Mutations in a minibinder against a Roadblock/LAMTOR2 domain-containing protein

The target was a Roadblock/LAMTOR2 domain-containing protein from Xanthomonadaceae, or possibly one domain of it.

Target sequence: MDDAQDHFIELLAQLIARANRMLADGRSVPPLGLMLMRDGSVEVSIAADAGEDQLPELLDGLQASLSDRAMHEDAVASCIAYADGDGERIIALLENREHWCATALLPVAGDPPAVDGEAITIEDGGLHVFPASH

Starting binder sequence: QLTVKIFHLLLDDDDDDDDHHHHHHDHHDKFTLRLFLFRLLAYVEALEIVEDAENYSIRFELEGNRLIVYIYVDGEIIEFEIELPQ

The predicted pose of the binder on its target:
């Protein structure tokens, strides 16, 4: 299925479920990479262990890793996610192999904190992961 | 040569094609975004149900104004429905 809506729903749902689990445990959400595979599975990469690296370096590493994975035809869509605003929201950079792109803004609210699904917004995205092929 | 496809424009339904200069700021057509978010949140709820299972699959079926969610986990089928806003 090549529908960008279905790709991004699956990636965002996996992201939100994982983020809510971490937040319920009192943890912050680390930078995450998610890759949707043609068989419906989602591969997760976490850039969490090194307290020395800064956010830009962690995101560069995730992008490089996902771009490497995207050279394989079984990868169909990706998400790079990170916390922003002292953890008050999660930014999700969405892209698929057909170059549909979006940025999802996922506000975090409540006690315990969780993604506020009614406040999610979608903005323009960009190309970060999948090859241009031309 | 590189073409970027802007996803949030896909969420704005073109069936109202009103005068072409409103730049997707016309809020009368936010129904498509609401449906996308509704499907998203239904999927999240399904994932919460299977949280501890190692093998599962989740399927959706849209019947009219109802989203039917099927969760296949541990040899069982869990089914629930969510009525979409009109």
């Amino acid at each position: 299925m090549d529908d960008a809506q279905d790709h991004f729903i699956e990636l965002l749902a996996q992201l939100i479920a994982r983020a809510n689990r971490m937040l319920a445990d009192g943890r912050s959400v680390p930078p995450l990479g998610l890759m949707l595979m043609r068989d419906g599975s989602v591969e997760v990469s976490i850039a969490a262990d090194a307290g020395e690296d800064q956010l830009p370096e962690l995101l560069d590493g995730l992008q490089a890793s996902l771009s490497d994975r995207a050279m394989h035809e079984d990868a169909v869509a990706s998400c790079i996610a990170y916390a922003d605003g002292d953890g008050e929201r999660i930014i999700a950079l969405l892209e698929n192999r057909e170059h549909w792109c979006a940025t999802a803004l996922l506000p975090v609210a409540g006690d315990p904190p969780a993604v506020d699904g009614e406040a999610i917004t979608i903005e323009d995205g960009g190309l970060h992961v999948f090859p241009a092929s031309h | 040569q590189l073409t970027v496809k802007i996803f949030h424009l896909l969420l704005d339904d073109d069936d109202d094609d009103d005068d072409h200069h409103h730049h997707h700021h016309d809020h009368h057509d936010k129904f498509t975004l609401r449906l996308f978010l509704f499907r998203l949140l239904a999927y999240v709820e399904a994932l919460e149900i299977v949280e501890d299972a190692e093998n599962y699959s989740i399927r959706f079926e849209l019947e009219g104004n109802r989203l039917i969610v099927y969760i296949y986990v541990d040899g069982e089928i869990i089914e629930f429905e969510i009525e979409l806003p009109q």

All structures and binding outcomes described here were computed, not measured.

The mutant L2Y+R39W+L40F came out far behind the starting design, the initial baseline, in the prediction. Binder loop residue L2 had touched target L127 and A132. In the binder helix, R39 had formed a hydrogen bond with target Q5 and a salt bridge with D6, while L40 lay against target helix residues I9, L12, A13 and I16. No reliable pose emerged, possibly because the aromatic rings were too bulky.

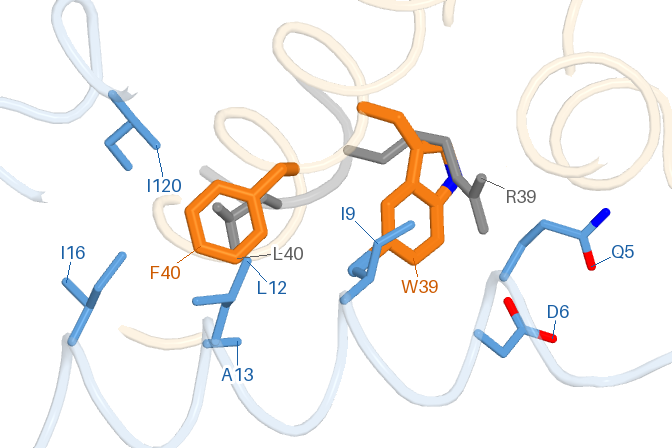
L40F and R39W with target Q5, D6, I9, L12, A13, I16 and I120, showing old side chains in gray, new ones in orange and target residues in blue. The close-ups each come from a single predicted structure, whose polar contacts are dashed; a bond that most other predictions lack is treated as absent in the text.

F36H+R39Y+Y43T was predicted to bind far more weakly. In the binder helix, F36 had covered target Q5, I9 and L12, and Y43 had met I9 and A13 while hydrogen-bonding to E10. The mutant could not be placed confidently; reduced hydrophobic coverage and removal of the charge at 39 were both possible causes.

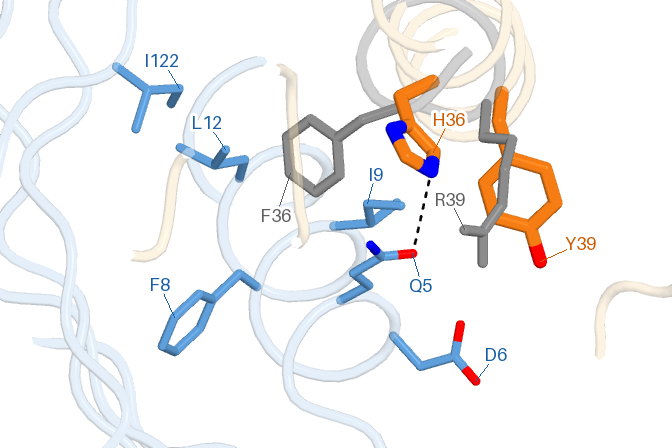
F36H and R39Y with target Q5, D6, F8, I9, L12 and I122.

With F7I+H8K, the modelled interface deteriorated. In the binder loop, I7 kept the backbone hydrogen bond to target strand residue C101 but lost the phenyl ring's contacts with target A4 and Q5. Binder H8 had rested against target I122 and E123 and hydrogen-bonded to D124, whereas lysine only grazed D124. Either loss may have mattered.

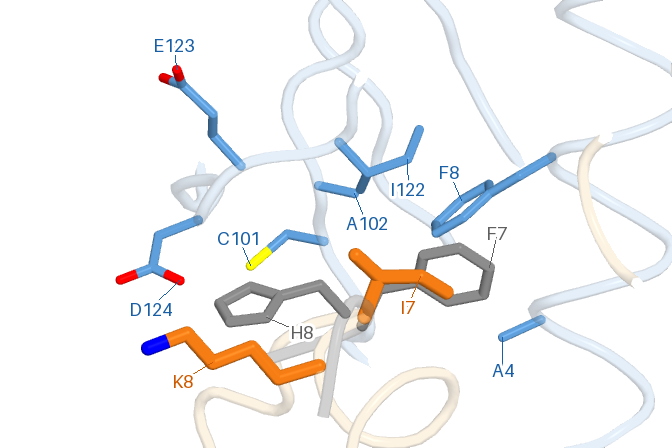
F7I and H8K with target A4, F8, C101, A102, I122, E123 and D124.

L40T+L47K was predicted to be very harmful and gave no dependable pose. Binder helix residue L47 had contacted target A13, Q14 and A17, beyond the patch covered by L40. Both replacements were polar, which probably suited this largely nonpolar surface poorly.

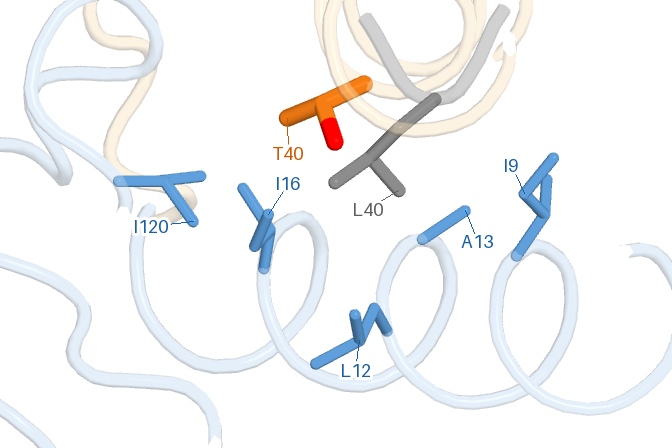
L40T laid onto the earlier design's pose, with target I9, L12, A13, I16 and I120.

T3R+V4P+L40V was predicted to bind more tightly and became the baseline. In the binder loop, position 3 remained peripheral, and P4 kept target L127 but lost C101. The smaller V40 retained target I9 and L12 while releasing A13 and I16, and binder L33 and F36 gained target I122 and F8, respectively. Proline may have stiffened the loop, or valine let the helix settle, but their effects were not separated.

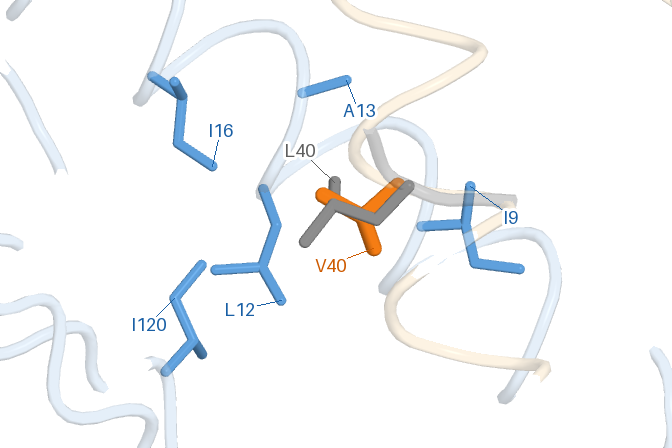
L40V with target I9, L12, A13, I16 and I120.

L2Q+V44F was predicted to diminish binding greatly. Glutamine gave up the contacts of binder L2 with target H99, L127 and A132. Binder helix residue V44 had fitted against target A13 and I16, whereas phenylalanine met I16 and I120 in a different pose, suggesting too little room for a ring.

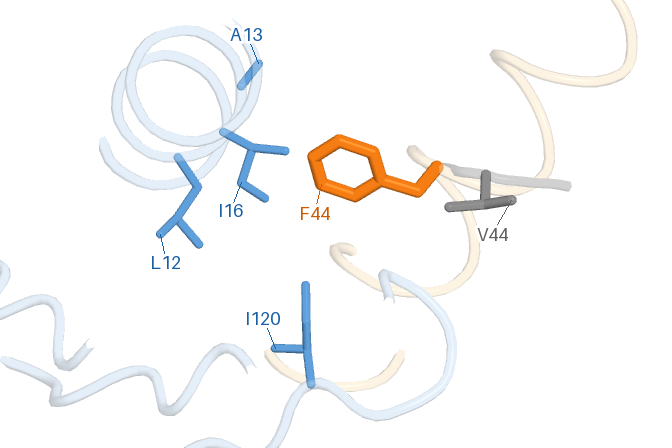
V44F with target L12, A13, I16 and I120, the old binder laid onto the new pose.

L2M+K5R was predicted to be harmless, without displacing the baseline. Binder M2 still reached target L127 and A132, though not H99. Like lysine, binder R5 hydrogen-bonded to the backbone of target E98 and paired its own backbone with H99 and C101, as might be expected of a conservative exchange.

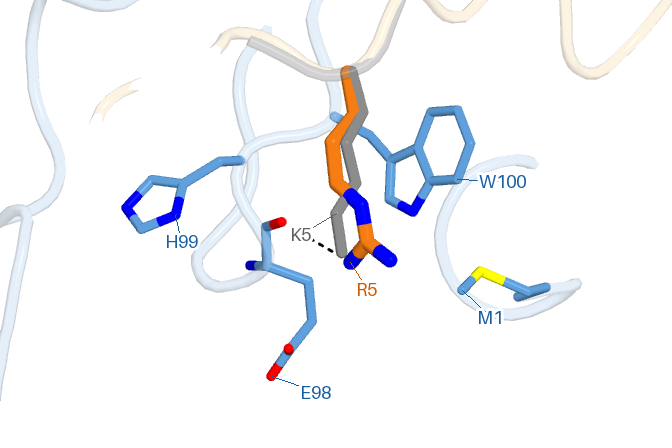
K5R with target M1, E98, H99 and W100.

The modelled interface deteriorated sharply with V44Q+Y56F. Binder Q44 kept target I16 but lost A13, bringing an amide to a nonpolar patch. At binder loop position 56, removing the hydroxyl eliminated a hydrogen bond to target Q14. Either change could have been costly.

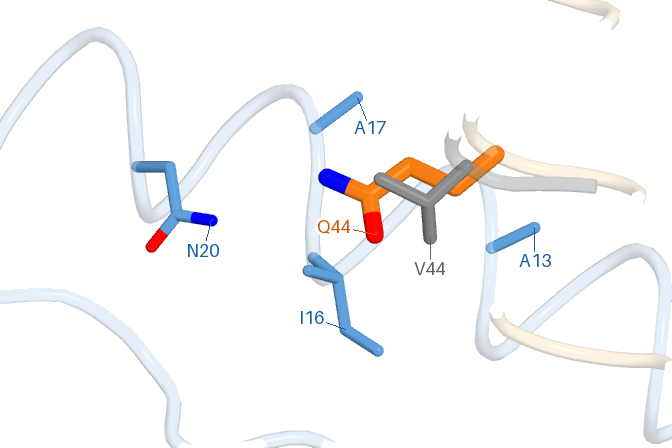
V44Q with target A13, I16, A17 and N20.

F7R+R39Y+L47M came out behind in the prediction. Binder R7 kept its backbone pairing but lay against target W100, abandoning A4, Q5, F8 and A102, and the pose shifted. Binder Y39 lacked the salt bridge to target D6, while M47 preserved leucine's contacts and added A17. The vacated aromatic site seemed the likeliest cause.

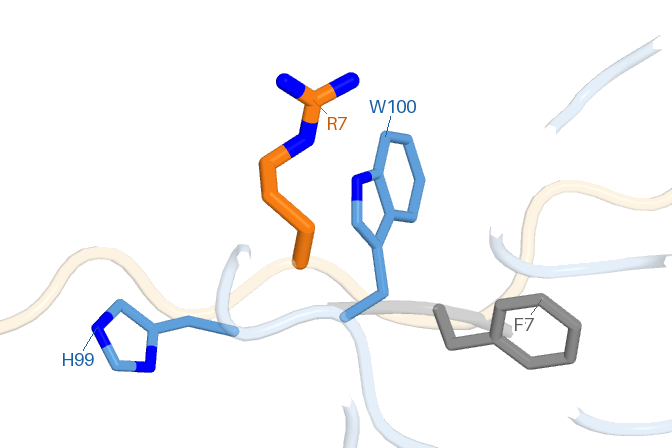
F7R with target H99 and W100, the old binder laid onto the new pose.

L2R+K5Y left predicted binding about the same and was not kept. Binder R2 added a salt bridge to target E95 and a hydrogen bond to the F130 backbone. Binder Y5 lost the bond to target E98 but maintained backbone pairing with H99 and C101. The changes may have cancelled, or each mattered little.

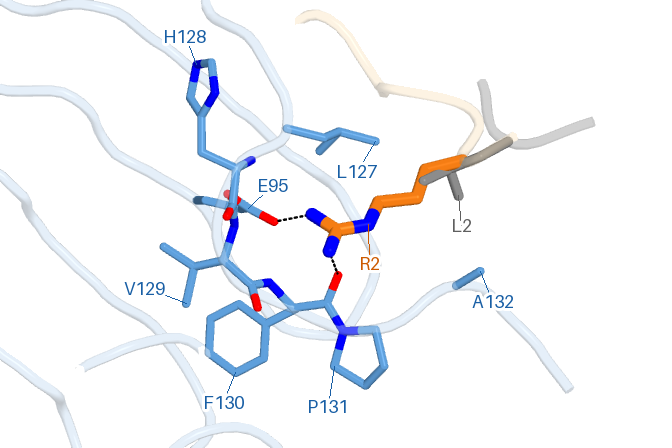
L2R with target E95, L127, H128, V129, F130, P131 and A132.

I6M+F31I+F36L came out level in the prediction, so the baseline stood. In the binder loops, M6 added target C101 and G125, and I31 reached Q5. Binder L36 retained only target I9 from phenylalanine's broad footprint, a loss that the new loop contacts perhaps offset.

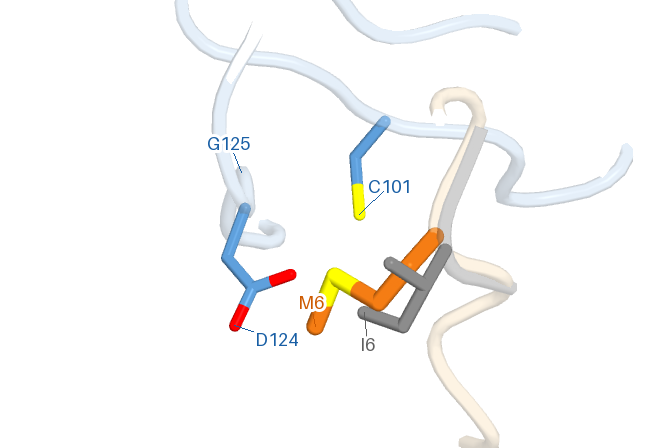
I6M with target C101, D124 and G125.

For F31M+L47H, much weaker binding was predicted. Binder M31 reached target Q5, while H47 exchanged A13 and Q14 for contact with A17 and a hydrogen bond to R21. Binder Y43 also lost its bond to target E10. The new polar contact apparently could not make up for these losses.

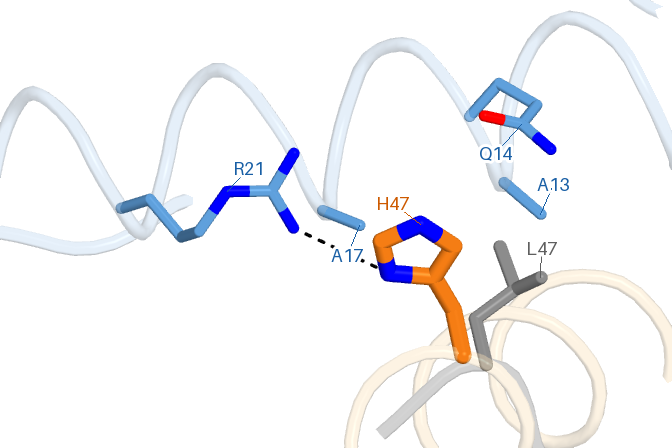
L47H with target A13, Q14, A17 and R21.

D16R+R39Y was predicted to boost binding, and both mutations entered the baseline. Binder loop position 16 had no lasting target contact before or after. Binder Y39 stayed against target I9 but gave up the D6 salt bridge, which was evidently dispensable. The contacts did not explain the gain.

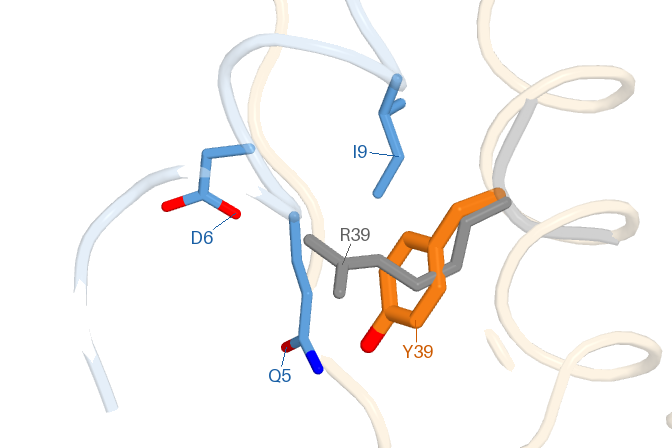
R39Y with target Q5, D6 and I9.

With I6S+F38Y, the modelled interface improved, and this mutant became the baseline. Binder S6 hydrogen-bonded to target loop residue D124, which isoleucine had merely touched, while Y38 in the binder helix newly brushed target E118. Binder P4 gained target C101, and the backbone of binder L10 bonded to target Q5. A hydroxyl plausibly suited the aspartate better, although neither mutation was tested alone.

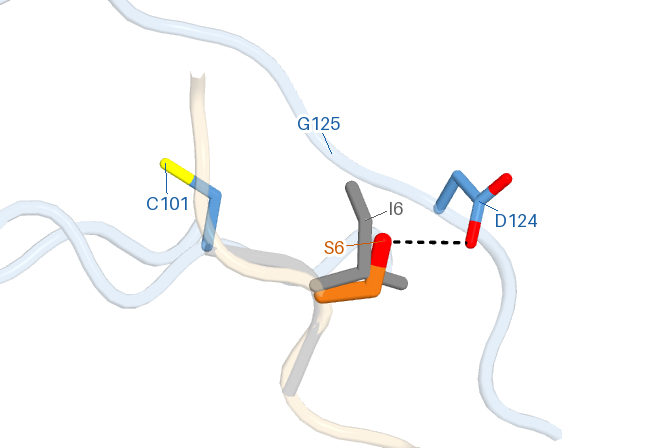
I6S with target C101, D124 and G125.

F7M+H8R+F36Y was predicted to be harmful. Binder M7 lost target A4, and R8 traded the D124 hydrogen bond for contact with I122 and E123. Binder Y36 bonded to the backbone of target Q5 and I9 but left F8 and L12, perhaps a poor exchange for hydrophobic burial.

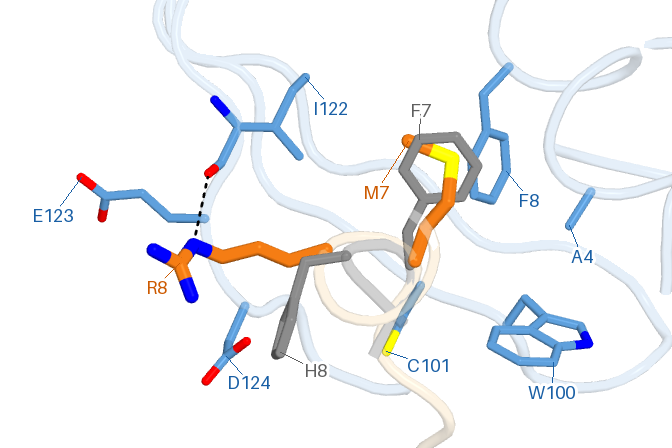
F7M and H8R with target A4, F8, W100, C101, I122, E123 and D124.

F7L+F31H+V40Q fell far behind in the prediction, with no trustworthy pose. Binder F7 had bridged the target's helix and strand, F31 had touched target Q5, and V40 had sat against I9, L12 and A13. As with threonine earlier, polarity at 40 was a plausible cause, as was losing the ring at 7.

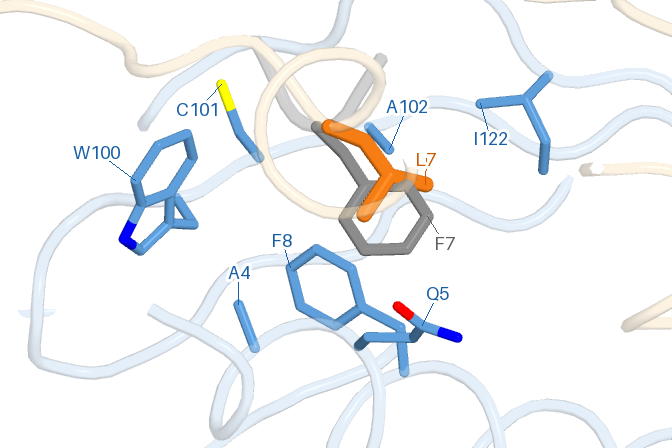
F7L with target A4, Q5, F8, W100, C101, A102 and I122.

H8L+L84M was predicted to be neutral and was not adopted. Binder L8 replaced the hydrogen bond to target D124 with packing against I122 and E123, suggesting that this bond was not essential. Neither residue at binder loop position 84 engaged the target consistently.

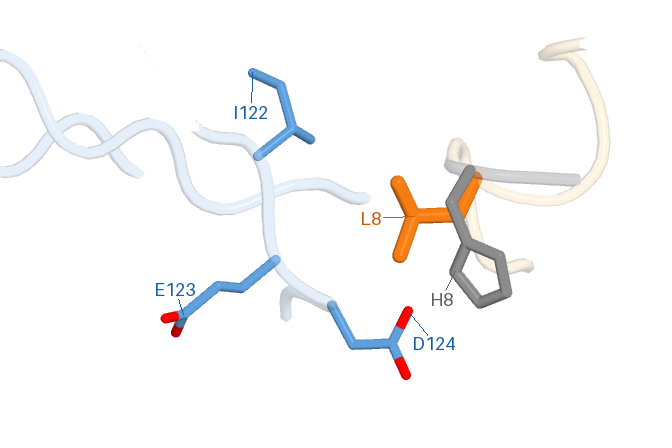
H8L with target I122, E123 and D124.

The best design carried T3R+V4P+I6S+D16R+F38Y+R39Y+L40V and was predicted to bind far more tightly than the starting design, through a confidently modelled interface.

Final binder sequence: QLRPKSFHLLLDDDDRDDDHHHHHHDHHDKFTLRLFLYYVLAYVEALEIVEDAENYSIRFELEGNRLIVYIYVDGEIIEFEIELPQ

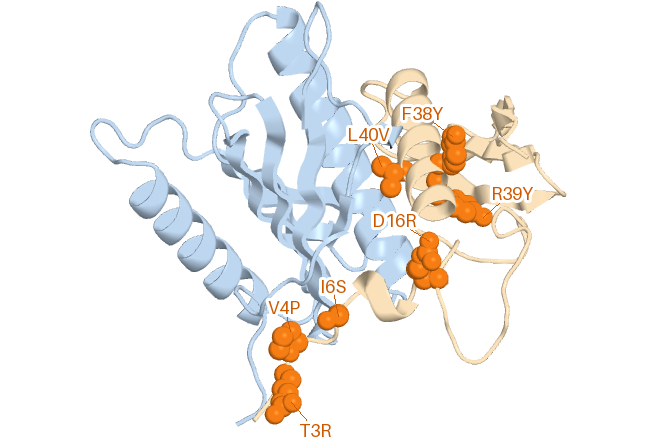
The whole final complex, with the target pale blue, the binder pale orange and side chains that differ from the start as orange spheres.

Overall, the predictions favored a binder that engaged this target through both a loop and a helix. The loop paired its backbone at positions 5 and 7 with target H99 and C101, and every mutant that replaced its F7 fell behind. Serine at 6, facing target D124, accompanied a gain. Binder positions 2, 5 and 8 were more permissive, tolerating methionine or arginine, arginine or tyrosine, and leucine, respectively.

Along the binder helix, the predictions favored mostly hydrophobic coverage of the target helix from F8 to A17: phenylalanine at 36, with leucine tolerated, tyrosine at 39 and 43, compact valine at 40 and 44, and leucine at 47. They argued against aromatic rings at 40 and 44 and against polar or charged residues at 40, 44 and 47, and new hydrogen bonds did not reliably compensate for lost packing. Because every mutant combined mutations, these preferences for individual positions remained inferences.